# Designing a minibinder against a bacterial YCII-related domain-containing protein

The site on this bacterial YCII-related domain-containing protein posed a mixed chemical problem. Aromatic and aliphatic groups lay among lysines, arginines and an aspartate, so a binder had to cover nonpolar surface while accommodating charges that are costly to remove from water.

Target sequence: MKLFKLIFLSTFLFSAIACQAGQPSQKAQAINVSYNAELAKELGADDYGMKSYVMVVLNTGPEDSKITDKERRAKLFKGHFDNMGRLAEQGKLVLAGPLAGNKPKRGLFIFNVKTIEEAEELVKTDPTVMAGIFTYELTRYYGSAALMKVNAIHKTLQKQKI

Starting binder, 87 residues: MEYFKFGFGLVEIIRDLFEDELEEVKEMIEETGDPDEYAEALYEIYLELKEDFGLGGISLRAFAQSAAFLLDLDADELYEKFEEIAQ

This is the structural model for those sequences.
Amino acid sequence: MKLFKLIFLSTFLFSAIACQAGQPSQKAQAINVSYNAELAKELGADDYGMKSYVMVVLNTGPEDSKITDKERRAKLFKGHFDNMGRLAEQGKLVLAGPLAGNKPKRGLFIFNVKTIEEAEELVKTDPTVMAGIFTYELTRYYGSAALMKVNAIHKTLQKQKI
Amino acid sequence: MEYFKFGFGLVEIIRDLFEDELEEVKEMIEETGDPDEYAEALYEIYLELKEDFGLGGISLRAFAQSAAFLLDLDADELYEKFEEIAQ
């Protein structure tokens, strides 16, 4: 009876051992995680490791069906990718990729900017947006400051480039 | 330079330039599901992309991954079919 209560209070002893909750388990847990204050400051993380961004959903635009020449579209998309590279070099575009599935949703950006207005200025520099192949929706996004490292890490993951 | 194209640019180009052909392939998948048929159709798109649109650096594996993403296919299986066709 007492030993059974001690085992149940060892669940609370795991709570008391959870006074050690900031410590890795001595059973050699595979993950050893410590707060990196220098990195958090570098990436602009708040106390929860988070940061505010603006998310852009690129949608099929009003001129999409009207621009039918494949060579012209290829040139516009080359300009689209070059502009993404420029904005990423500036530290503004931290995540991008196409969306599969249903129209109208075509792609996703995340901008490291404070306001919707700043993000709109950036997305309007895209030649596919300027031509009306894409239009866009903008919304604030609260996410991990780790997004600021995505572009740099991605370079170490690519075997091949387009 | 190419670091910032995010590796997903191929998906966008394929979808943008070959939307009608991809819909035809999607219909093949739904009607028969014969991977020999739809892989051949997709391989023709790969050849056109390389030869006609100045994208000659596209690897067959990168194309297979992009096409499989767009069509909800297994990329490794599609790539194996493409290798058979290319022999």

All structures, and all judgments of whether binding rose, fell or held steady, were computed rather than measured. Each design was made from, and compared with, the best so far, called the working design. Target residues are labelled as such; all others belong to the binder.

1. F6Y/E21K was predicted to leave binding about unchanged and was not kept. In the N-terminal loop, F6 had rested against target A88 and N151, whereas Y6 only grazed target K161. In helix 1, the charge reversal removed a salt bridge to target K70. Neither original interaction appeared essential.

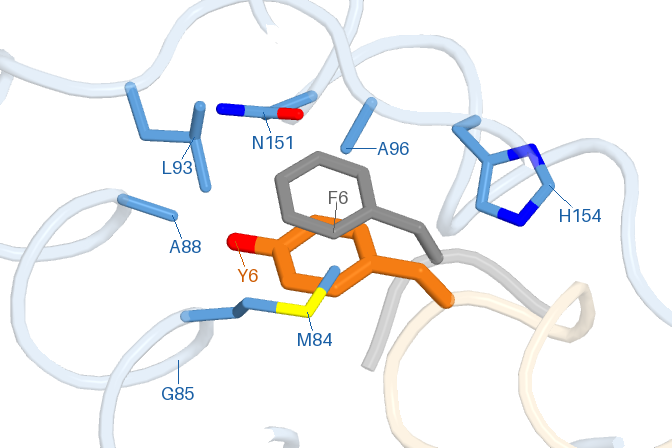
F6Y is shown with target A88, N151 and H154, the old side chain in gray, the new in orange and target residues in blue. Throughout, dashed lines are the polar contacts of just the one model drawn; some don't hold up in repeat predictions, and the text doesn't count them.

2. R15D was predicted to improve binding and gave the new working design. R15, in helix 1, had hydrogen-bonded to the backbone of target L99 and R106, but held its positive charge near that same arginine. D15 formed a salt bridge with it instead. Exchanging repulsion for attraction plausibly helped in this background, although contacts also changed elsewhere, with Y3 reaching target K78.

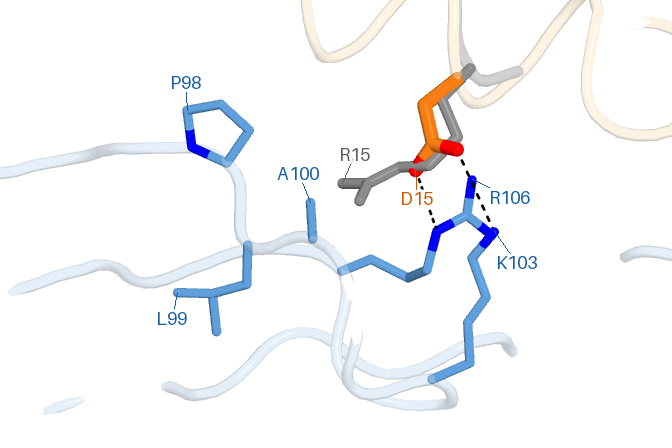
R15D is shown with target L99, K103 and R106.

3. K5H was computed to be neutral and was set aside. K5 had paired with target E89 while lying near the like charge of target K155. H5 exchanged both for a backbone hydrogen bond to target H154, perhaps an even trade.

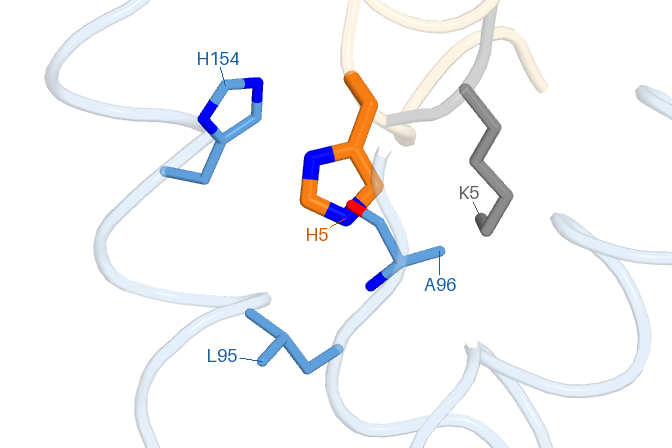
K5H is shown near target H154, with the old binder laid onto the new pose.

4. E19R was predicted to be harmless, but brought no gain and was not kept. E19 had bridged to target K103 while sitting near target D64. R19 bridged to that aspartate but approached target R73 and R106, so either charge apparently met both attraction and repulsion.

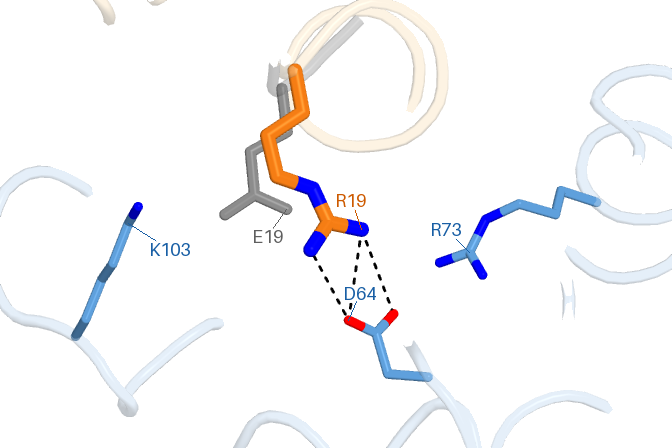
E19R is shown with target D64, R73 and K103.

5. Y3W/V11G/I13Y was predicted to impair binding greatly and was discarded. Y3 had lain against target K78 and F81, V11 against target P98, and I13 against target F77. The variant could not be placed reliably, so no new contacts explained the result. Glycine may have cost packing and helix stability, but its effect was not isolated.

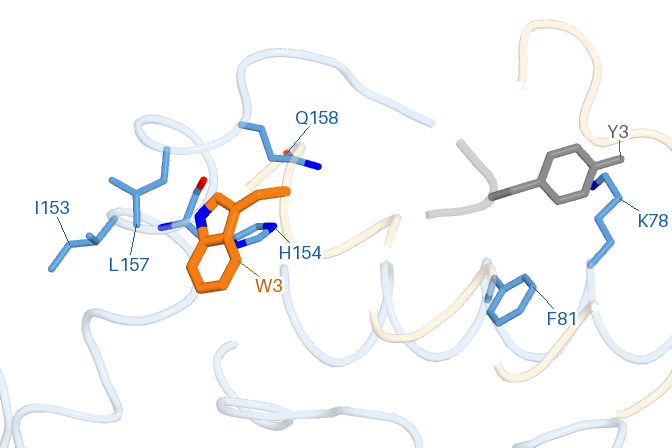
Y3W is shown near target K78 and F81, with the variant laid onto the earlier pose.

6. Y3W/D16N was computed to be favorable, and both edits were carried forward. W3 only brushed target K78 and F81. D16 had bridged to target R73, close to the negative target D64. Neutral N16 still lay against target F77, and hydrogen-bonded to target R106 and, through its backbone, to target R73. Relief of repulsion may have helped, though neither edit could be credited alone.

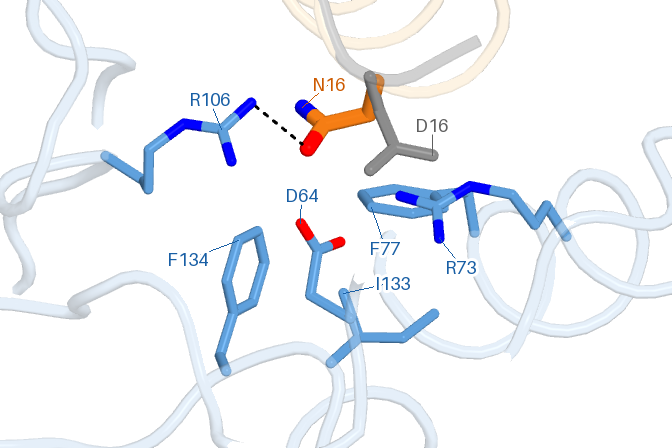
D16N is shown with target D64, R73, F77 and R106.

7. W3D/D72F was predicted to make little difference and was dropped. Position 3 traded marginal contacts for an equally faint one with target K161. Loop residue 72, previously without a steady partner, now met target G101. The tryptophan seemed to contribute little in this pose, unless the new contact masked its loss.

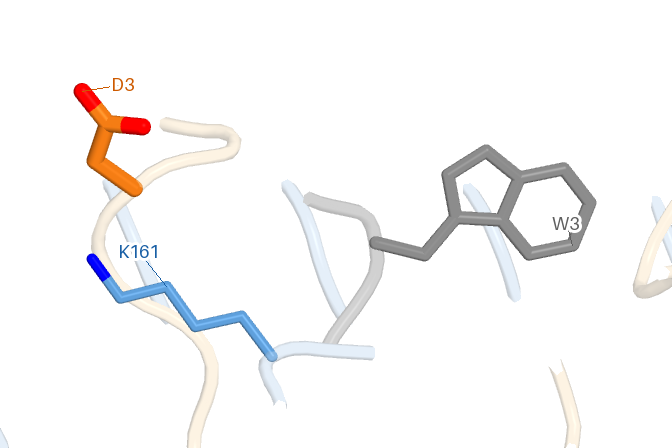
W3D is shown near target K161, with the old binder laid onto the new pose.

8. The reversion D15R was computed to be neutral, so D15 stayed. Arginine gave up the salt bridge to target R106 and recovered its packing there and its hydrogen bonds to the target backbone. Aspartate's earlier advantage thus appeared to depend on context, possibly because N16 now also engaged target R106.

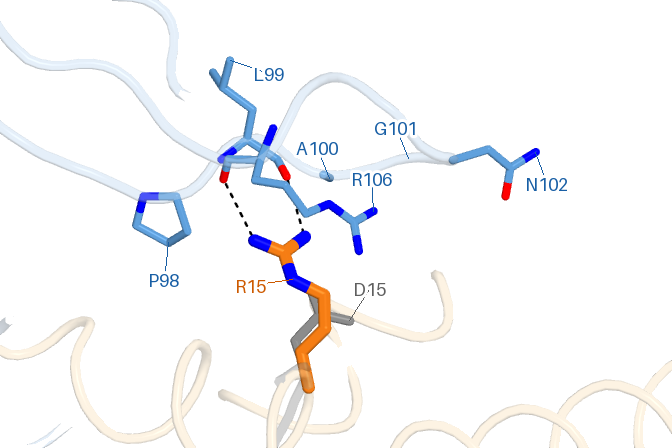
D15R is shown with target P98, L99 and R106.

9. K5S/F6D/L17F was predicted to be helpful and became the working design. S5 lay against target K161, replacing a salt bridge to target E89. F6 had contacted target M84, A88 and H154; D6 hydrogen-bonded to target H154 and Q158, polar partners suited to a carboxylate. F17 kept leucine's contacts with target R73 and A74 and added the ring of target F77. The pose shifted and E19 and E21 lost their salt bridges, so the gain could not be assigned to one edit.

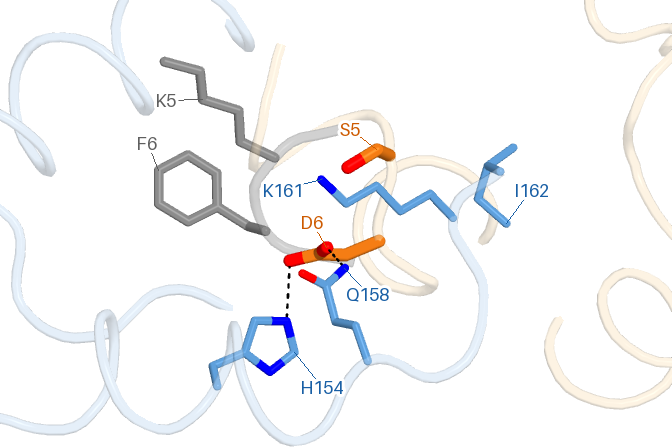
F6D and K5S are shown near target H154, Q158 and K161, with the old binder laid onto the new pose.

10. S5L/F8Y was predicted to improve binding and was retained. L5 left target K161 for the nonpolar target F81 and I162. In helix 1, Y8 kept phenylalanine's contacts with target M84 and P98 but exchanged target G97 for F81. Together the edits probably covered that target ring better. Elsewhere, M1, E12 and F53 also gained contacts.

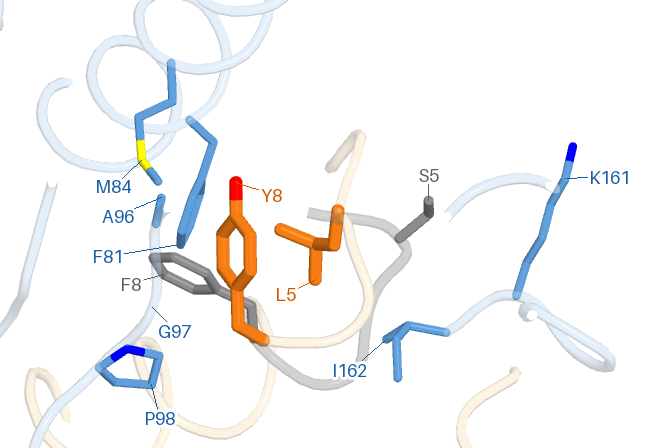
F8Y and S5L are shown with target F81, M84, P98 and I162.

11. F4Y left predicted binding much the same and was not adopted. Both rings merely skimmed target F81, and the added hydroxyl apparently found no useful partner.

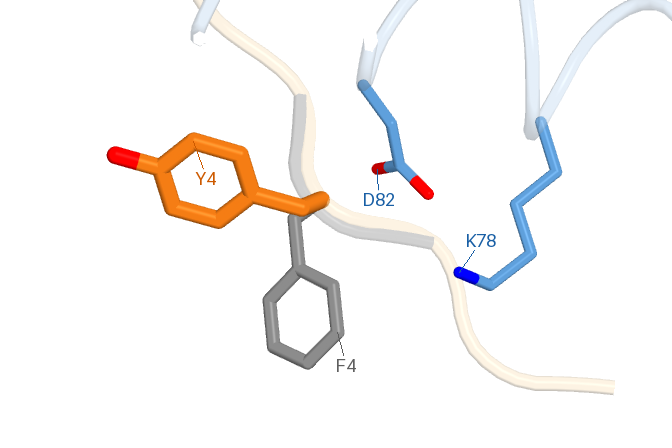
F4Y is shown with target K78 and D82.

12. Y8L was computed to be strongly unfavorable and was rejected. Leucine still met target M84 and P98 and added target A96 and G97, but lost target F81. This single edit suggested that contact with the small residues of the target strand could not replace an aromatic side chain reaching that ring.

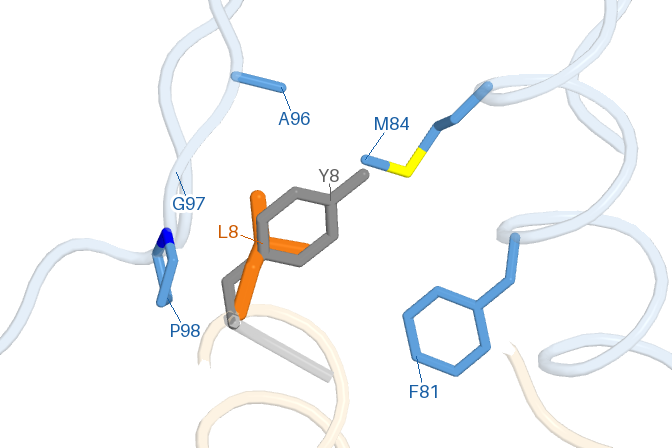
Y8L is shown with target F81, M84, A96, G97 and P98.

13. D6F/D15R/F17K was predicted to be very harmful and was discarded. The edits removed the carboxylate at target H154 and Q158, the charge paired with target K103 and R106, and the ring lying on target R73, A74 and F77. No dependable model of the complex emerged, and the three losses could not be weighed separately.

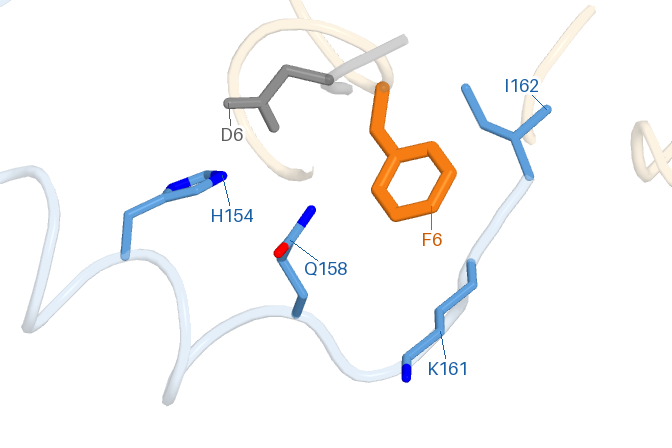
D6F is shown with target H154, Q158, K161 and I162.

14. Y8M was predicted to impair binding, though less severely than Y8L, and Y8 stayed. Methionine made the same contacts as leucine and likewise missed target F81, supporting the inference from design 12. W3 also lost target K78, and D15 its backbone hydrogen bond to target R106. The contacts did not explain the milder penalty.

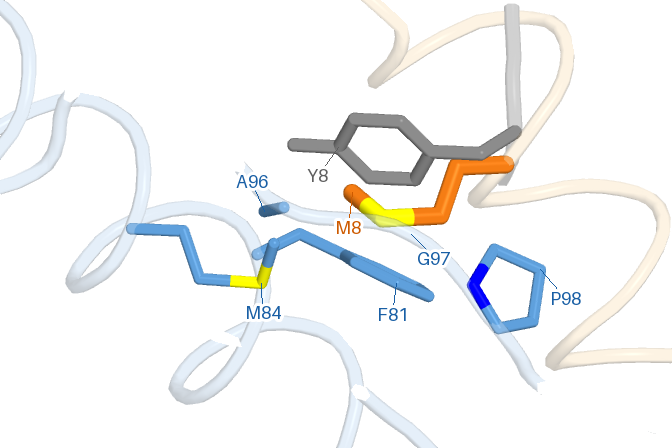
Y8M is shown with target F81, M84 and P98.

15. W3M/L5I/F53D was computed to be highly unfavorable and was not kept. W3 by now spanned target A74, F77, K78 and F81, whereas M3 reached only the last two. I5 preserved leucine's partners, but D53 lost the loop's contact with target K70. Losing either aromatic side chain could have contributed, as could isoleucine's different shape.

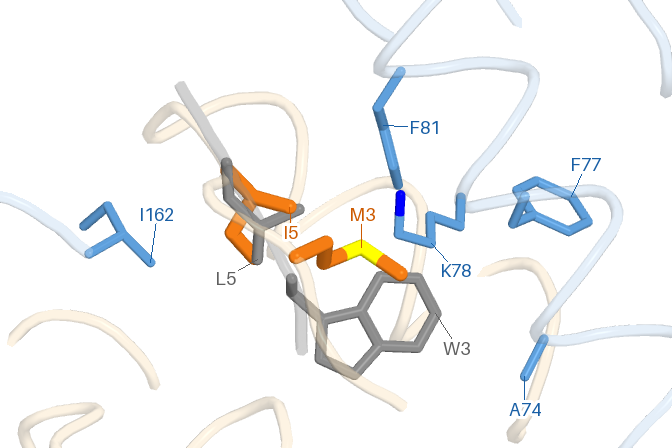
W3M and L5I are shown with target A74, F77, K78, F81 and I162.

16. W3M/G9L/N16E was predicted to impair binding severely and was rejected. The pose shifted: M3 moved to target K155, L9 pressed against target F81, which glycine had only grazed, and L5 lost both its partners. E16 formed salt bridges with target R73 and R106 but returned negative charge near target D64. Crowding, repulsion or loss of the tryptophan may have outweighed the new bridges.

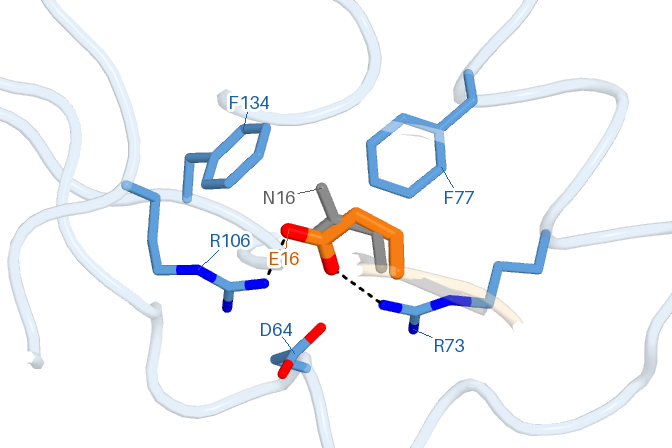
N16E is shown with target D64, R73, F77, R106 and F134.

Design 10 was the best overall, with predicted binding far better than at the start. It carried Y3W/K5L/F6D/F8Y/R15D/D16N/L17F, and its interface was modelled with confidence.

Final sequence: MEWFLDGYGLVEIIDNFFEDELEEVKEMIEETGDPDEYAEALYEIYLELKEDFGLGGISLRAFAQSAAFLLDLDADELYEKFEEIAQ

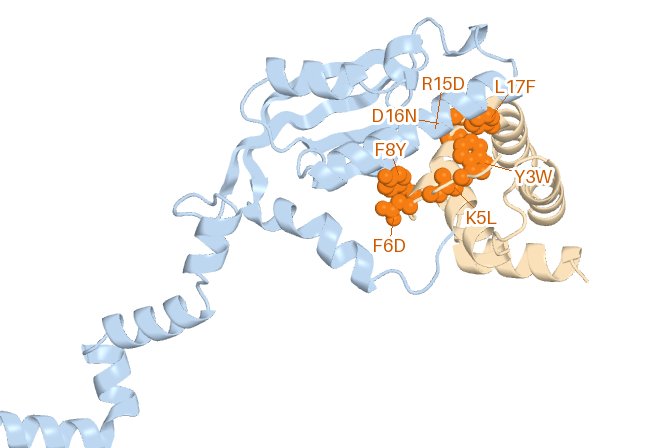
The final complex is shown with the target pale blue, the binder pale orange and side chains that differ from the start as orange spheres.

The predictions favored a binder that covered target F77, F81, M84 and P98 using its N-terminal loop and first helix. The clearest preference was for tyrosine at position 8, reaching target F81. Aromatic residues at 3 and 17 and leucine at 5 extended this cover, although their support came from combined edits.

Around that patch, the favored designs had short polar side chains: aspartate at 6 for target H154 and Q158, neutral asparagine at 16 among mixed charges, and aspartate at 15 for target K103 and R106. Only the last was tested alone, and its benefit depended on context. Charge reversal at 19 and an added hydroxyl at 4 offered no clear gain. The predictions argued against leucine or methionine at 8 and, less certainly, against methionine at 3, bulk at 9, glycine at 11, negative charge at 16 and loss of the rings at 17 and 53.